# Shaping an antibody interface against archaeal YciH

The target was YciH, a stress response translation initiation inhibitor from Archaea, and the sequence used may represent one domain of it. The site comprised a helical face and a neighbouring stretch where a short loop joins two helical segments.

Target sequence: MEMRRFGKPTTVVEGLKMSERDLHELARKMKKGLAAGGTVKDGIILLQGDHRENAAKILVESGFSQGSIEIL

Starting antibody Fv: VH: QVQLVQSGAEVKKPGASVKVSCKAFGYSFTNYIYHWVRQAPGQGLEWVGWINPDIGITNYAQKFQGRVTMTRDTSISTAYMELSRLRSDDTAVYYCARREADLHALDIWGQGTMVTVSS VL: DIQMTQSPSSVSASVGDRVTIACRASESIRSYLNWYQQRPGKAPQLLIYAASNLQSGVPSRFSGSGSGTDFTLTINSLQPEDFATYYCQQHYSTLLTFGGGTKLEIK

Here is the predicted structure of the unmutated complex.
């Protein structure tokens, strides 16, 4: 998890082996489901706030398996 | 009644492509993940991949990467699997199946589509 | 990939017998294992999810157990309609894999 200049936590979703199109679609779903700001950069989804647990739930709902997800 | 209905049998020559359809009835198509599983004659089940029909993202078994494309048309509640550069060992029954959200298991299966690749 | 090994590959048993089918994962899959029954000429059907939970409508003579790497499907008091091939399948990985199947023949 990456901290911002003003101390706000950032949720980092990485290790996604997806096309650029699929990565942006997943990011859009996560931002909507978490009501959070965020962006895609260099194959990584960055979400404003600490959303690690809820982000993992959205990944599972989206088709990923729990065993493929590590919360650090 | 909740069911998945697949397109009919196909006979193809090596090098061709095939596109199999899987139409959902009796429930909201986009609330579930769809898996494709194939079975060569007399053999076991082999996972091909899945598609999330809500957002269109896919995941494929490594063996099929570069030859398979999974798509959907949400307006007609239908998932598709296209396999290109067919060869004789692609001869199999191709099933679509729905992943149930709470069970994380394939609870509804289509009837299967036989694809025969004749040399 | 997580490899799933089933044993035996086939078994012949009589009506009323107790049959046990084993499934082993190449690495821990916790309890993320499903069992399917496939009757000849039919699509597979879900029997057991999460290693030990019976799907709705499945007879109580079926049971599943295990966690980690070693799993078992048990059929108590085998019935003629249990003639089928049985598959385990892991969903711990996003790349799903099936066992090779166990064909059950009833005398």
């Amino acid at each position: 998890m990456e901290m911002r200049r003003f101390g706000k936590p950032t949720t980092v979703v990485e290790g996604l082996k997806m096309s650029e199109r699929d990565l942006h679609e997943l990011a859009r779903k996560m931002k909507k489901g978490l009501a959070a700001g965020g962006t895609v950069k260099d194959g990584i989804i960055l979400l404003q706030g600490d959303h690690r647990e809820n982000a993992a739930k959205i990944l599972v709902e989206s088709g990923f398996s729990q065993g493929s997800i590590e919360i650090l | 009644q909740v069911q998945l209905v697949q397109s009919g049998a196909e006979v193809k020559k090596p090098g061709a492509s095939v596109k199999v359809s899987c139409k959902a009835f009796g429930y909201s198509f986009t609330n579930y993940i769809y898996h494709w599983v194939r079975q060569a004659p007399g053999q076991g089940l082999e996972w091909v991949g899945w598609i999330n029909p809500d957002i269109g993202i896919t995941n494929y078994a490594q063996k099929f990467q570069g030859r398979v494309t999974m798509t959907r048309d949400t307006s007609i509640s239908t998932a598709y699997m296209e396999l290109s550069r067919l060869r004789s060992d692609d001869t199999a029954v191709y099933y679509c199946a729905r992943r149930e959200a709470d069970l994380h298991a394939l609870d509804i299966w289509g009837q299967g589509t036989m694809v025969t690749v004749s040399s | 990939d997580i490899q799933m090994t089933q044993s035996p590959s086939s078994v012949s048993a009589s009506v009323g017998d107790r049959v046990t089918i084993a499934c082993r994962a190449s690495e821990s899959i916790r309890s993320y294992l499903n069992w399917y029954q496939q009757r000849p000429g039919k699509a597979p059907q879900l029997l057991i999810y999460a290693a030990s939970n019976l799907q709705s409508g499945v007879p109580s003579r079926f049971s599943g157990s295990g966690s980690g790497t070693d799993f078992t499907l048990t059929i108590n008091s085998l019935q003629p309609e249990d003639f089928a091939t049985y598959y385990c399948q892991q969903h711990y990985s996003t790349l799903l894999t099936f066992g090779g199947g166990t064909k059950l023949e009833i005398k």

HC and LC mark the antibody's heavy and light chains, and numbering is sequential along each chain shown. All structures and effects on binding were computed, and none was tested experimentally.

In the starting model, CDR-H2 lay against target M18, D22, L26 and K29, while HC I33, W50, N52 and R99 gathered around target V60 to F64. The light chain met target F64 to S68.

## 1. LC Y92K + LC L95S

With these CDR-L3 replacements, predicted affinity was higher than at the start. LC K92 still rested against target G67, but its backbone hydrogen bonded to S65 and S68 instead of G67. LC 95 made no lasting contact before or after. The backbones of LC S93 and T94 released target S65, while HC R99 gained contact with G63. This rearrangement may explain the gain, and the pair became the current lead.

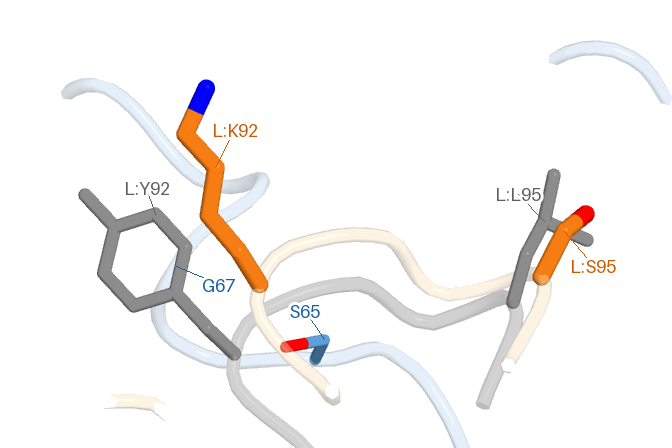
LC Y92K + LC L95S near target S65 and G67, with old side chains gray, new ones orange and target residues blue. These views use one predicted model apiece and draw its polar contacts as dashes; a bond that most other predictions lack is treated as absent in the text.

## 2. HC H104Q + LC T94N

This design was predicted to bind more tightly than the current lead. In CDR-H3, HC H104 had only grazed target V60 and Q66, whereas glutamine hydrogen bonded to the backbone and side chain of Q66. LC N94 kept threonine's contacts with target F64, S65 and S68. Glutamine's flexible amide, both a donor and an acceptor, was a plausible cause, although it was not tested alone. Both replacements were carried forward.

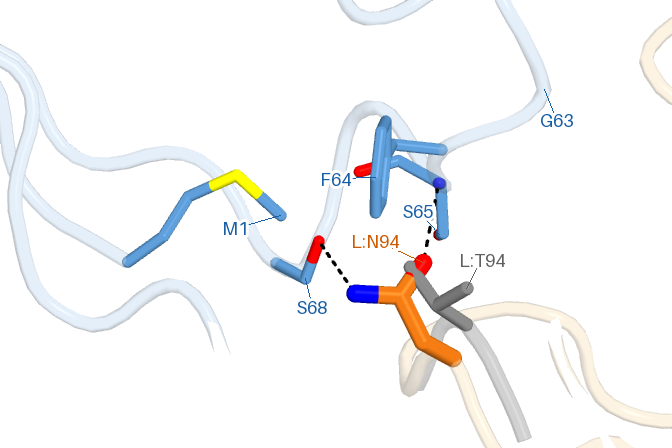
LC T94N with target F64, S65 and S68.

## 3. HC I33L + HC R99H

The predicted effect of this pair was strongly negative. HC I33 had lain against target S62 and G63, and HC R99 had hydrogen bonded to the backbone of V60 and F64. The antibody now adopted a different pose, with HC L33 against target G33 and A35, and HC H99 against A35. Histidine probably lacked the reach to stand in for arginine.

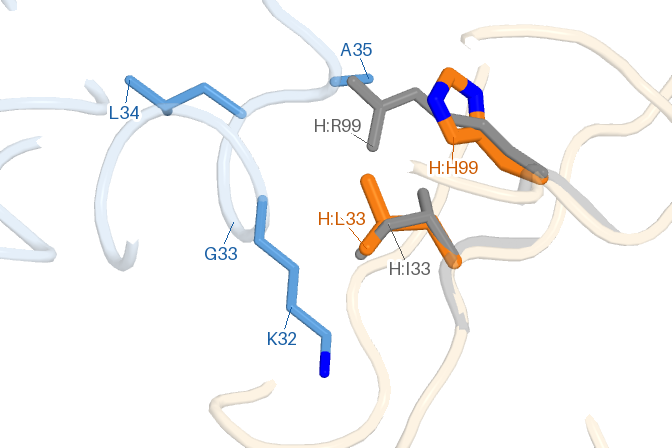
HC I33L + HC R99H near target G33 and A35, with the old binder laid onto the new pose.

## 4. HC W50S + HC T58Q

These CDR-H2 replacements lowered predicted affinity. HC W50 had covered target G63 and F64 and hydrogen bonded to the G63 backbone, while the HC T58 backbone had bonded to target D22. Neither new residue held a stable contact, and HC I57 slipped off target M18 and F64. Serine presumably left empty the space that the broad indole ring had filled.

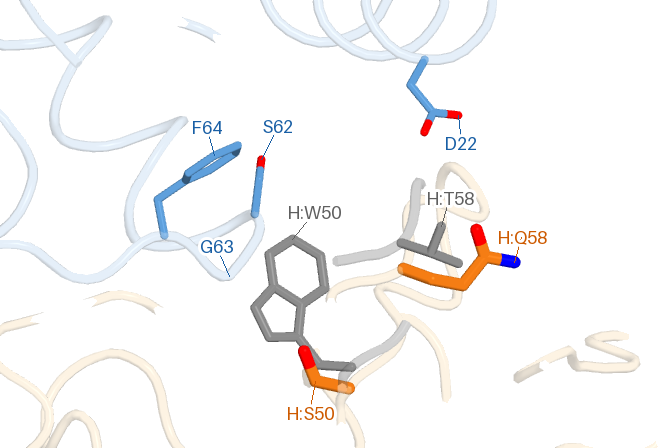
HC W50S + HC T58Q with target D22, S62, G63 and F64.

## 5. HC I57K + HC R99M + LC S93H

This combination was predicted to bind far worse. It could not be placed reliably, so its contacts were unknown. Lysine put a charge where HC I57 had touched target D22 and the nonpolar M18 and F64, and methionine lacked the hydrogen bond donors of HC R99. LC S93 had only brushed target S65.

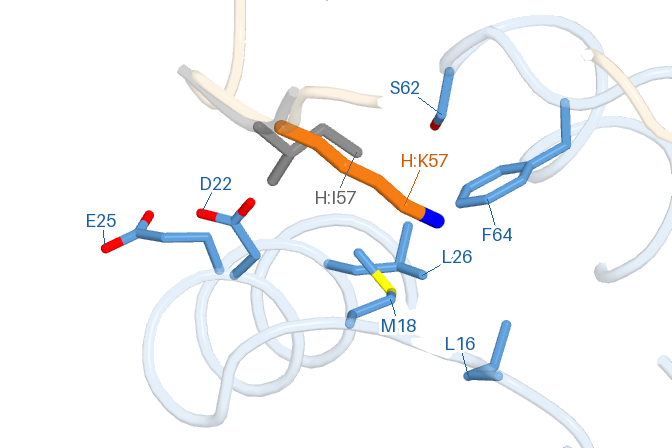
HC I57K laid onto the earlier pose, near target M18, D22 and F64.

## 6. HC I33Y + HC I57Y

Predicted affinity was much lower with these tyrosines, and no dependable pose emerged. HC I33 had fitted against target S62 and G63, and HC I57 against M18, D22 and F64. The rings may have been too bulky for one or both places.

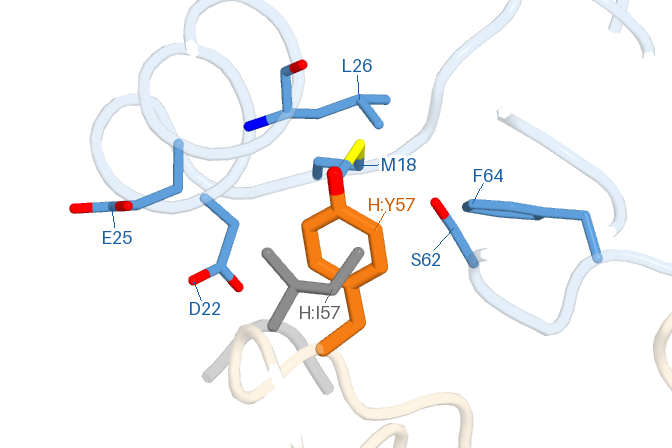
HC I57Y with target M18, D22, L26 and F64.

## 7. HC R99W + HC Q104E

With this CDR-H3 pair, the antibody was predicted to bind much more weakly. Tryptophan made no lasting contact where HC R99 had engaged target V60, G63 and F64. HC E104 kept the bond to the target Q66 backbone but lost the one to its side chain. Both replacements reduced the supply of hydrogen bond donors, which this patch seemed to favor.

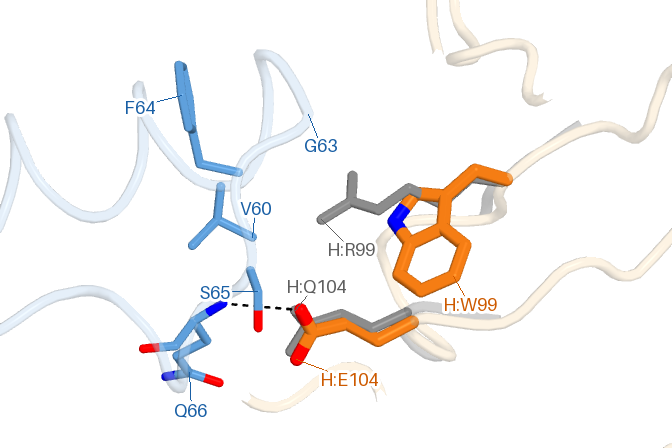
HC R99W + HC Q104E with target V60, G63, F64 and Q66.

## 8. HC I33L + LC Y32H + LC S93R

Together these replacements had a large negative predicted effect. HC L33 kept target G63 but lost S62, and LC H32 kept G67 but lost Q66. The LC R93 backbone gained a bond to target S65, yet HC R99 lost its bond to F64 and HC Q104 its bond to the Q66 side chain. The losses apparently outweighed the gains.

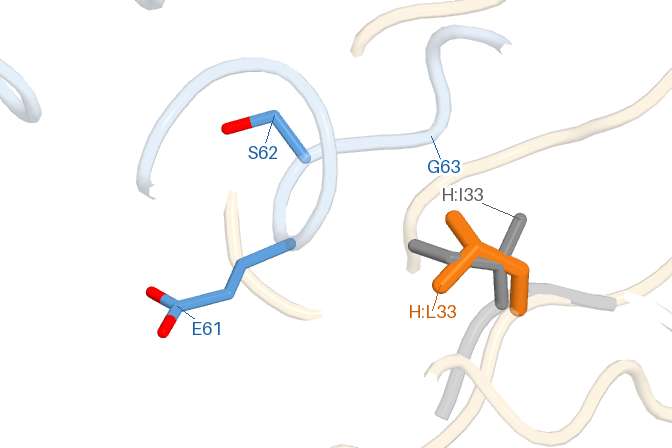
HC I33L beside target E61, S62 and G63.

## 9. HC G56S + LC Y32L

This design was predicted to bind worse. HC 56 stayed at the fringe of the interface, near target D22. In CDR-L1, LC Y32 had lain across target Q66 and G67, but leucine scarcely reached G67, and HC Q104 lost its bond to the Q66 side chain. The tyrosine ring may have helped hold Q66 in position.

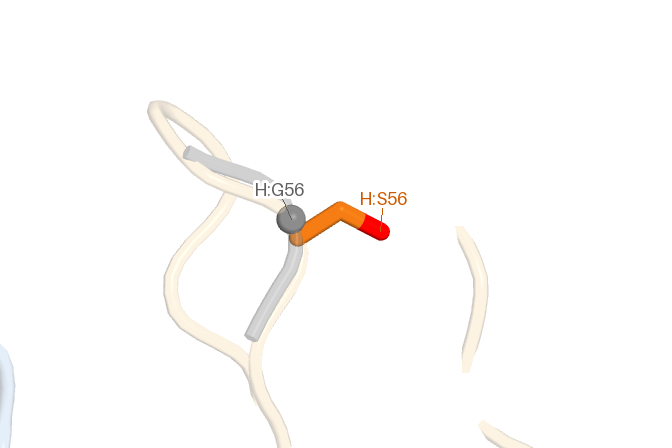
HC G56S, with no target residue close enough to be drawn.

## 10. HC N52H + HC I55Q

Predicted affinity fell with this pair. The hydrogen bond from HC 52 moved from the backbone of target S62 to that of E61. HC Q55 gave up isoleucine's packing against target L26 and K29, bonding to R21 through its own backbone. Despite some new contacts nearby, the HC D54 salt bridge to target K29 and the HC W50 bond to G63 disappeared, suggesting that CDR-H2 sat less favorably.

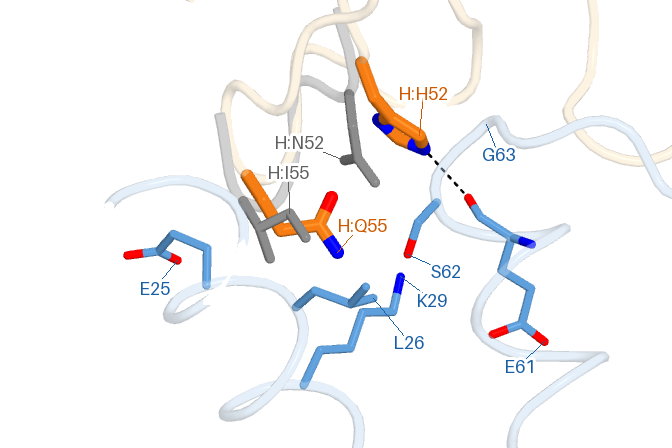
HC N52H + HC I55Q with target L26, K29, E61 and S62.

## 11. HC I33V + LC H91V + LC K92Y

Predicted affinity was essentially unchanged. HC V33 touched target G63 but no longer S62, and LC N94 lost contact with F64. LC V91 and Y92 preserved the bonds to target S65 and S68, and the tyrosine also leaned on G67. Those bonds used the antibody's backbone, which may explain why different side chains were tolerated. The current lead was retained.

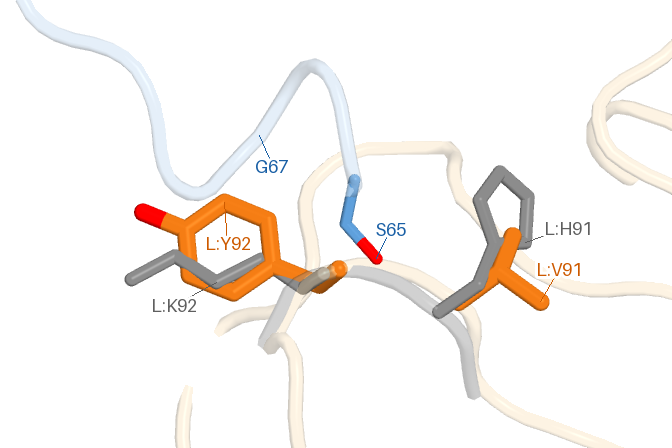
LC H91V + LC K92Y beside target S65 and G67.

## 12. HC R99S + LC Y32L + LC S93Q

This design was predicted to bind far more weakly, and its placement was uncertain. Serine was probably too short to reach the target V60 and F64 backbone as HC R99 had, while leucine removed the ring that had covered target Q66 and G67. The contribution of LC S93Q could not be separated.

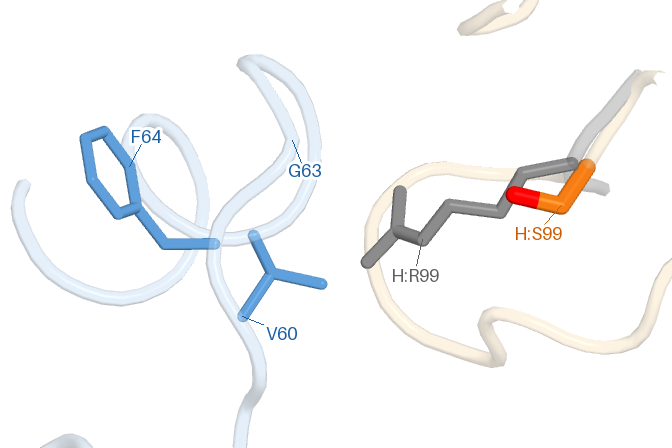
HC R99S laid onto the earlier pose, near target V60, G63 and F64.

## 13. HC W50I + LC Y32T + LC S93H

These replacements sharply lowered predicted affinity. HC I50 still touched target G63, but lost tryptophan's hydrogen bond and its contact with F64. LC T32 no longer held target Q66 or G67, and LC 93 remained marginal. The smaller side chains seemed unable to cover the surface that the aromatic rings had spanned.

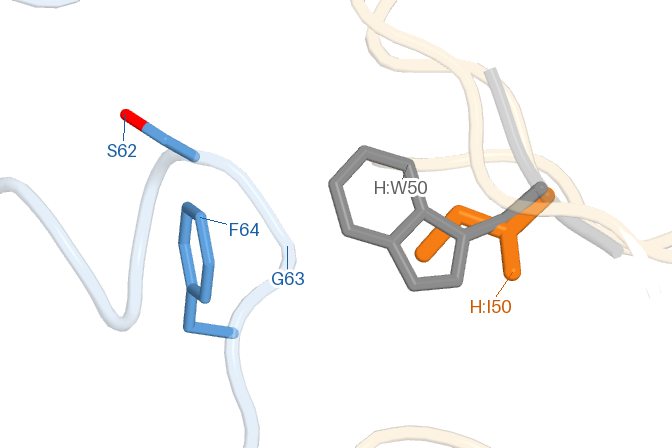
HC W50I with target S62, G63 and F64.

## 14. HC G56H + LC K92D

The predicted effect was strongly negative, and modelling gave no trustworthy pose. HC G56 had only skimmed target R21 and D22, and LC K92 had bonded to S68 backbone to backbone, so the old contacts did not explain the drop. Crowding at HC 56 or the charge reversal at LC 92 may have contributed.

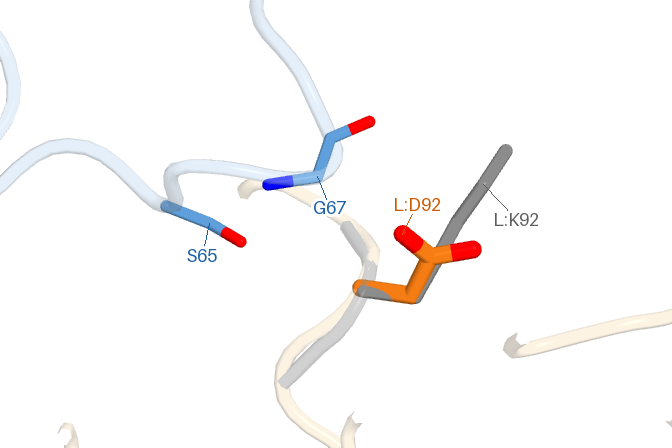
LC K92D laid onto the earlier pose, near target S65 and G67.

## 15. HC N52S + HC Q104H

With this pair, the antibody was predicted to bind much worse. HC S52 touched target S62 without asparagine's hydrogen bond to its backbone. HC H104 rested against target S65 instead of bonding to Q66, and HC R99 lost its bond to F64. Simple contact appeared to be a poor substitute for well-placed amides.

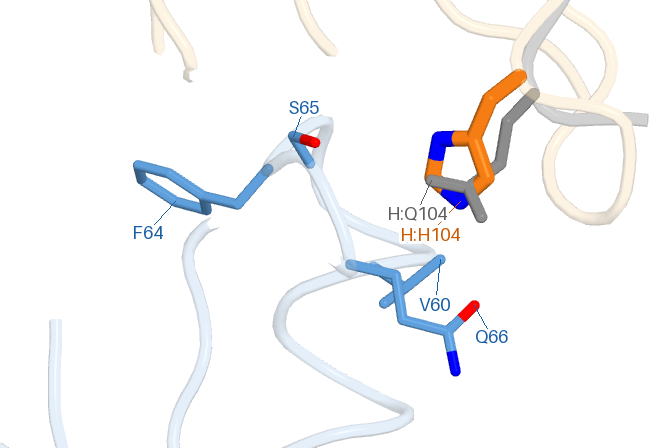
HC Q104H with target V60, F64, S65 and Q66.

## 16. HC N52Q + HC D54P + LC Y32H

Predicted affinity was far lower for this combination. The longer amide at HC 52 bonded to the backbone of target E61 instead of S62, proline removed the HC D54 salt bridge to K29, and LC H32 lost Q66. As in design 10, a larger residue at HC 52 coincided with loss of the HC W50 bond to target G63, hinting that length mattered here.

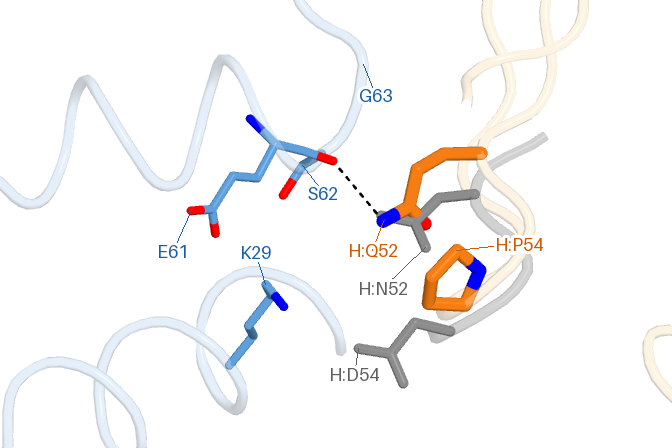
HC N52Q + HC D54P with target K29, E61, S62 and G63.

## 17. HC I33V + HC L103K + LC H91V

This design was predicted to bind better and became the current lead. HC V33 kept target G63 but lost S62, LC V91 kept the backbone bond to S65, and HC 103 had no lasting contact before or after. LC K92 gained contact with target G67, while HC Q104 lost its bond to the Q66 side chain and LC N94 lost F64.

These contacts did not explain the gain. The same valines had accompanied no net change in design 11, which pointed to HC L103K or to keeping LC K92, without isolating either.

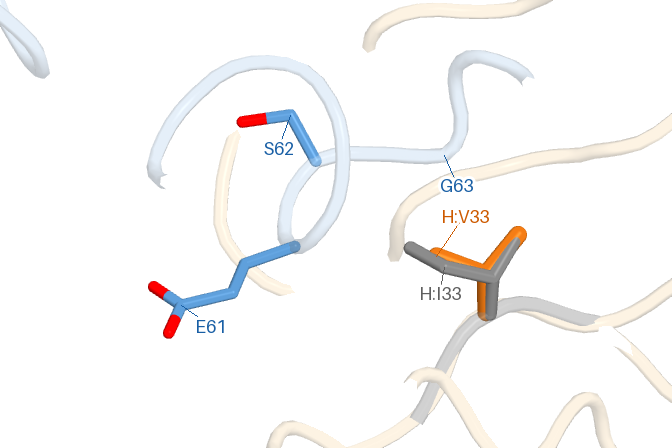
HC I33V beside target E61, S62 and G63.

## 18. HC I57R + LC Y32N

Against the current lead, predicted affinity was much lower, and no reliable pose was found. HC I57 had nestled against target M18, D22 and F64, and LC Y32 against Q66 and G67. A long, charged arginine and a small, polar asparagine were probably ill suited to these packing roles.

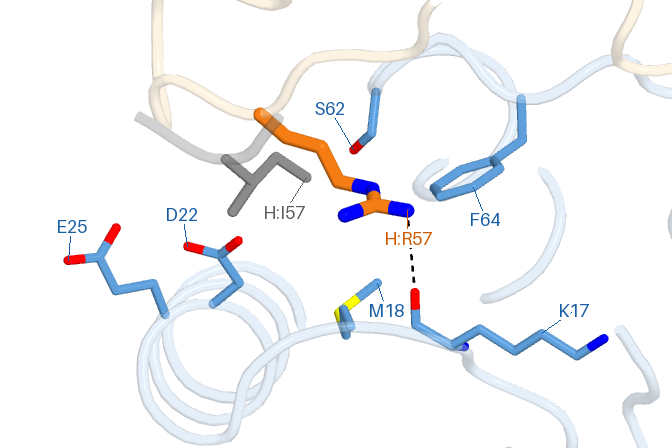
HC I57R with target M18, D22, E25 and F64.

## The resulting antibody

Design 17 was the best overall and was predicted to bind far more tightly than the start. It carried HC I33V + HC L103K + HC H104Q + LC H91V + LC Y92K + LC T94N + LC L95S.

Final sequence: VH: QVQLVQSGAEVKKPGASVKVSCKAFGYSFTNYVYHWVRQAPGQGLEWVGWINPDIGITNYAQKFQGRVTMTRDTSISTAYMELSRLRSDDTAVYYCARREADKQALDIWGQGTMVTVSS VL: DIQMTQSPSSVSASVGDRVTIACRASESIRSYLNWYQQRPGKAPQLLIYAASNLQSGVPSRFSGSGSGTDFTLTINSLQPEDFATYYCQQVKSNSLTFGGGTKLEIK

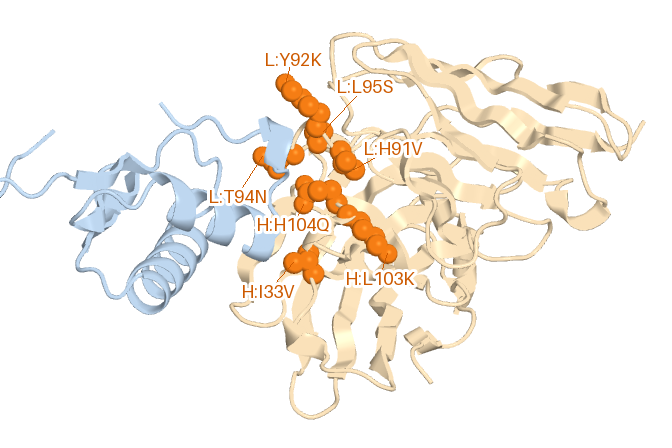
The whole final complex, with the target pale blue, the antibody pale orange and side chains that differ from the start as orange spheres.

## What this target wants from a binder

The predictions favored a binder that hydrogen bonds to the target backbone from V60 to S68. Because replacements always came in groups, the preferences at single positions remain inferences.

On the heavy chain, this meant a long donor, HC R99, for target V60 and F64, a short amide, HC N52, for S62, and a longer amide, HC Q104, for Q66. HC W50 both bonded to target G63 and covered F64, with a compact valine or isoleucine at HC 33 alongside. Toward the helical face, the models favored nonpolar HC I55 and I57, with acidic HC D54 opposite target K29.

On the light chain, they favored the ring of LC Y32 over target Q66 and G67, and a small polar residue at LC 94 for S65 and S68. LC 91 to 93 bonded through their backbone, and LC 91 and 92 allowed some variety.

The predictions argued against replacing HC R99, shrinking HC W50 or LC Y32, resizing HC N52, or placing bulky or positively charged residues at HC 57. Designs that enlarged HC G56 or put an acid at LC 92 also had lower predicted affinity. The predicted gains came from keeping the central contacts and adjusting the residues around them.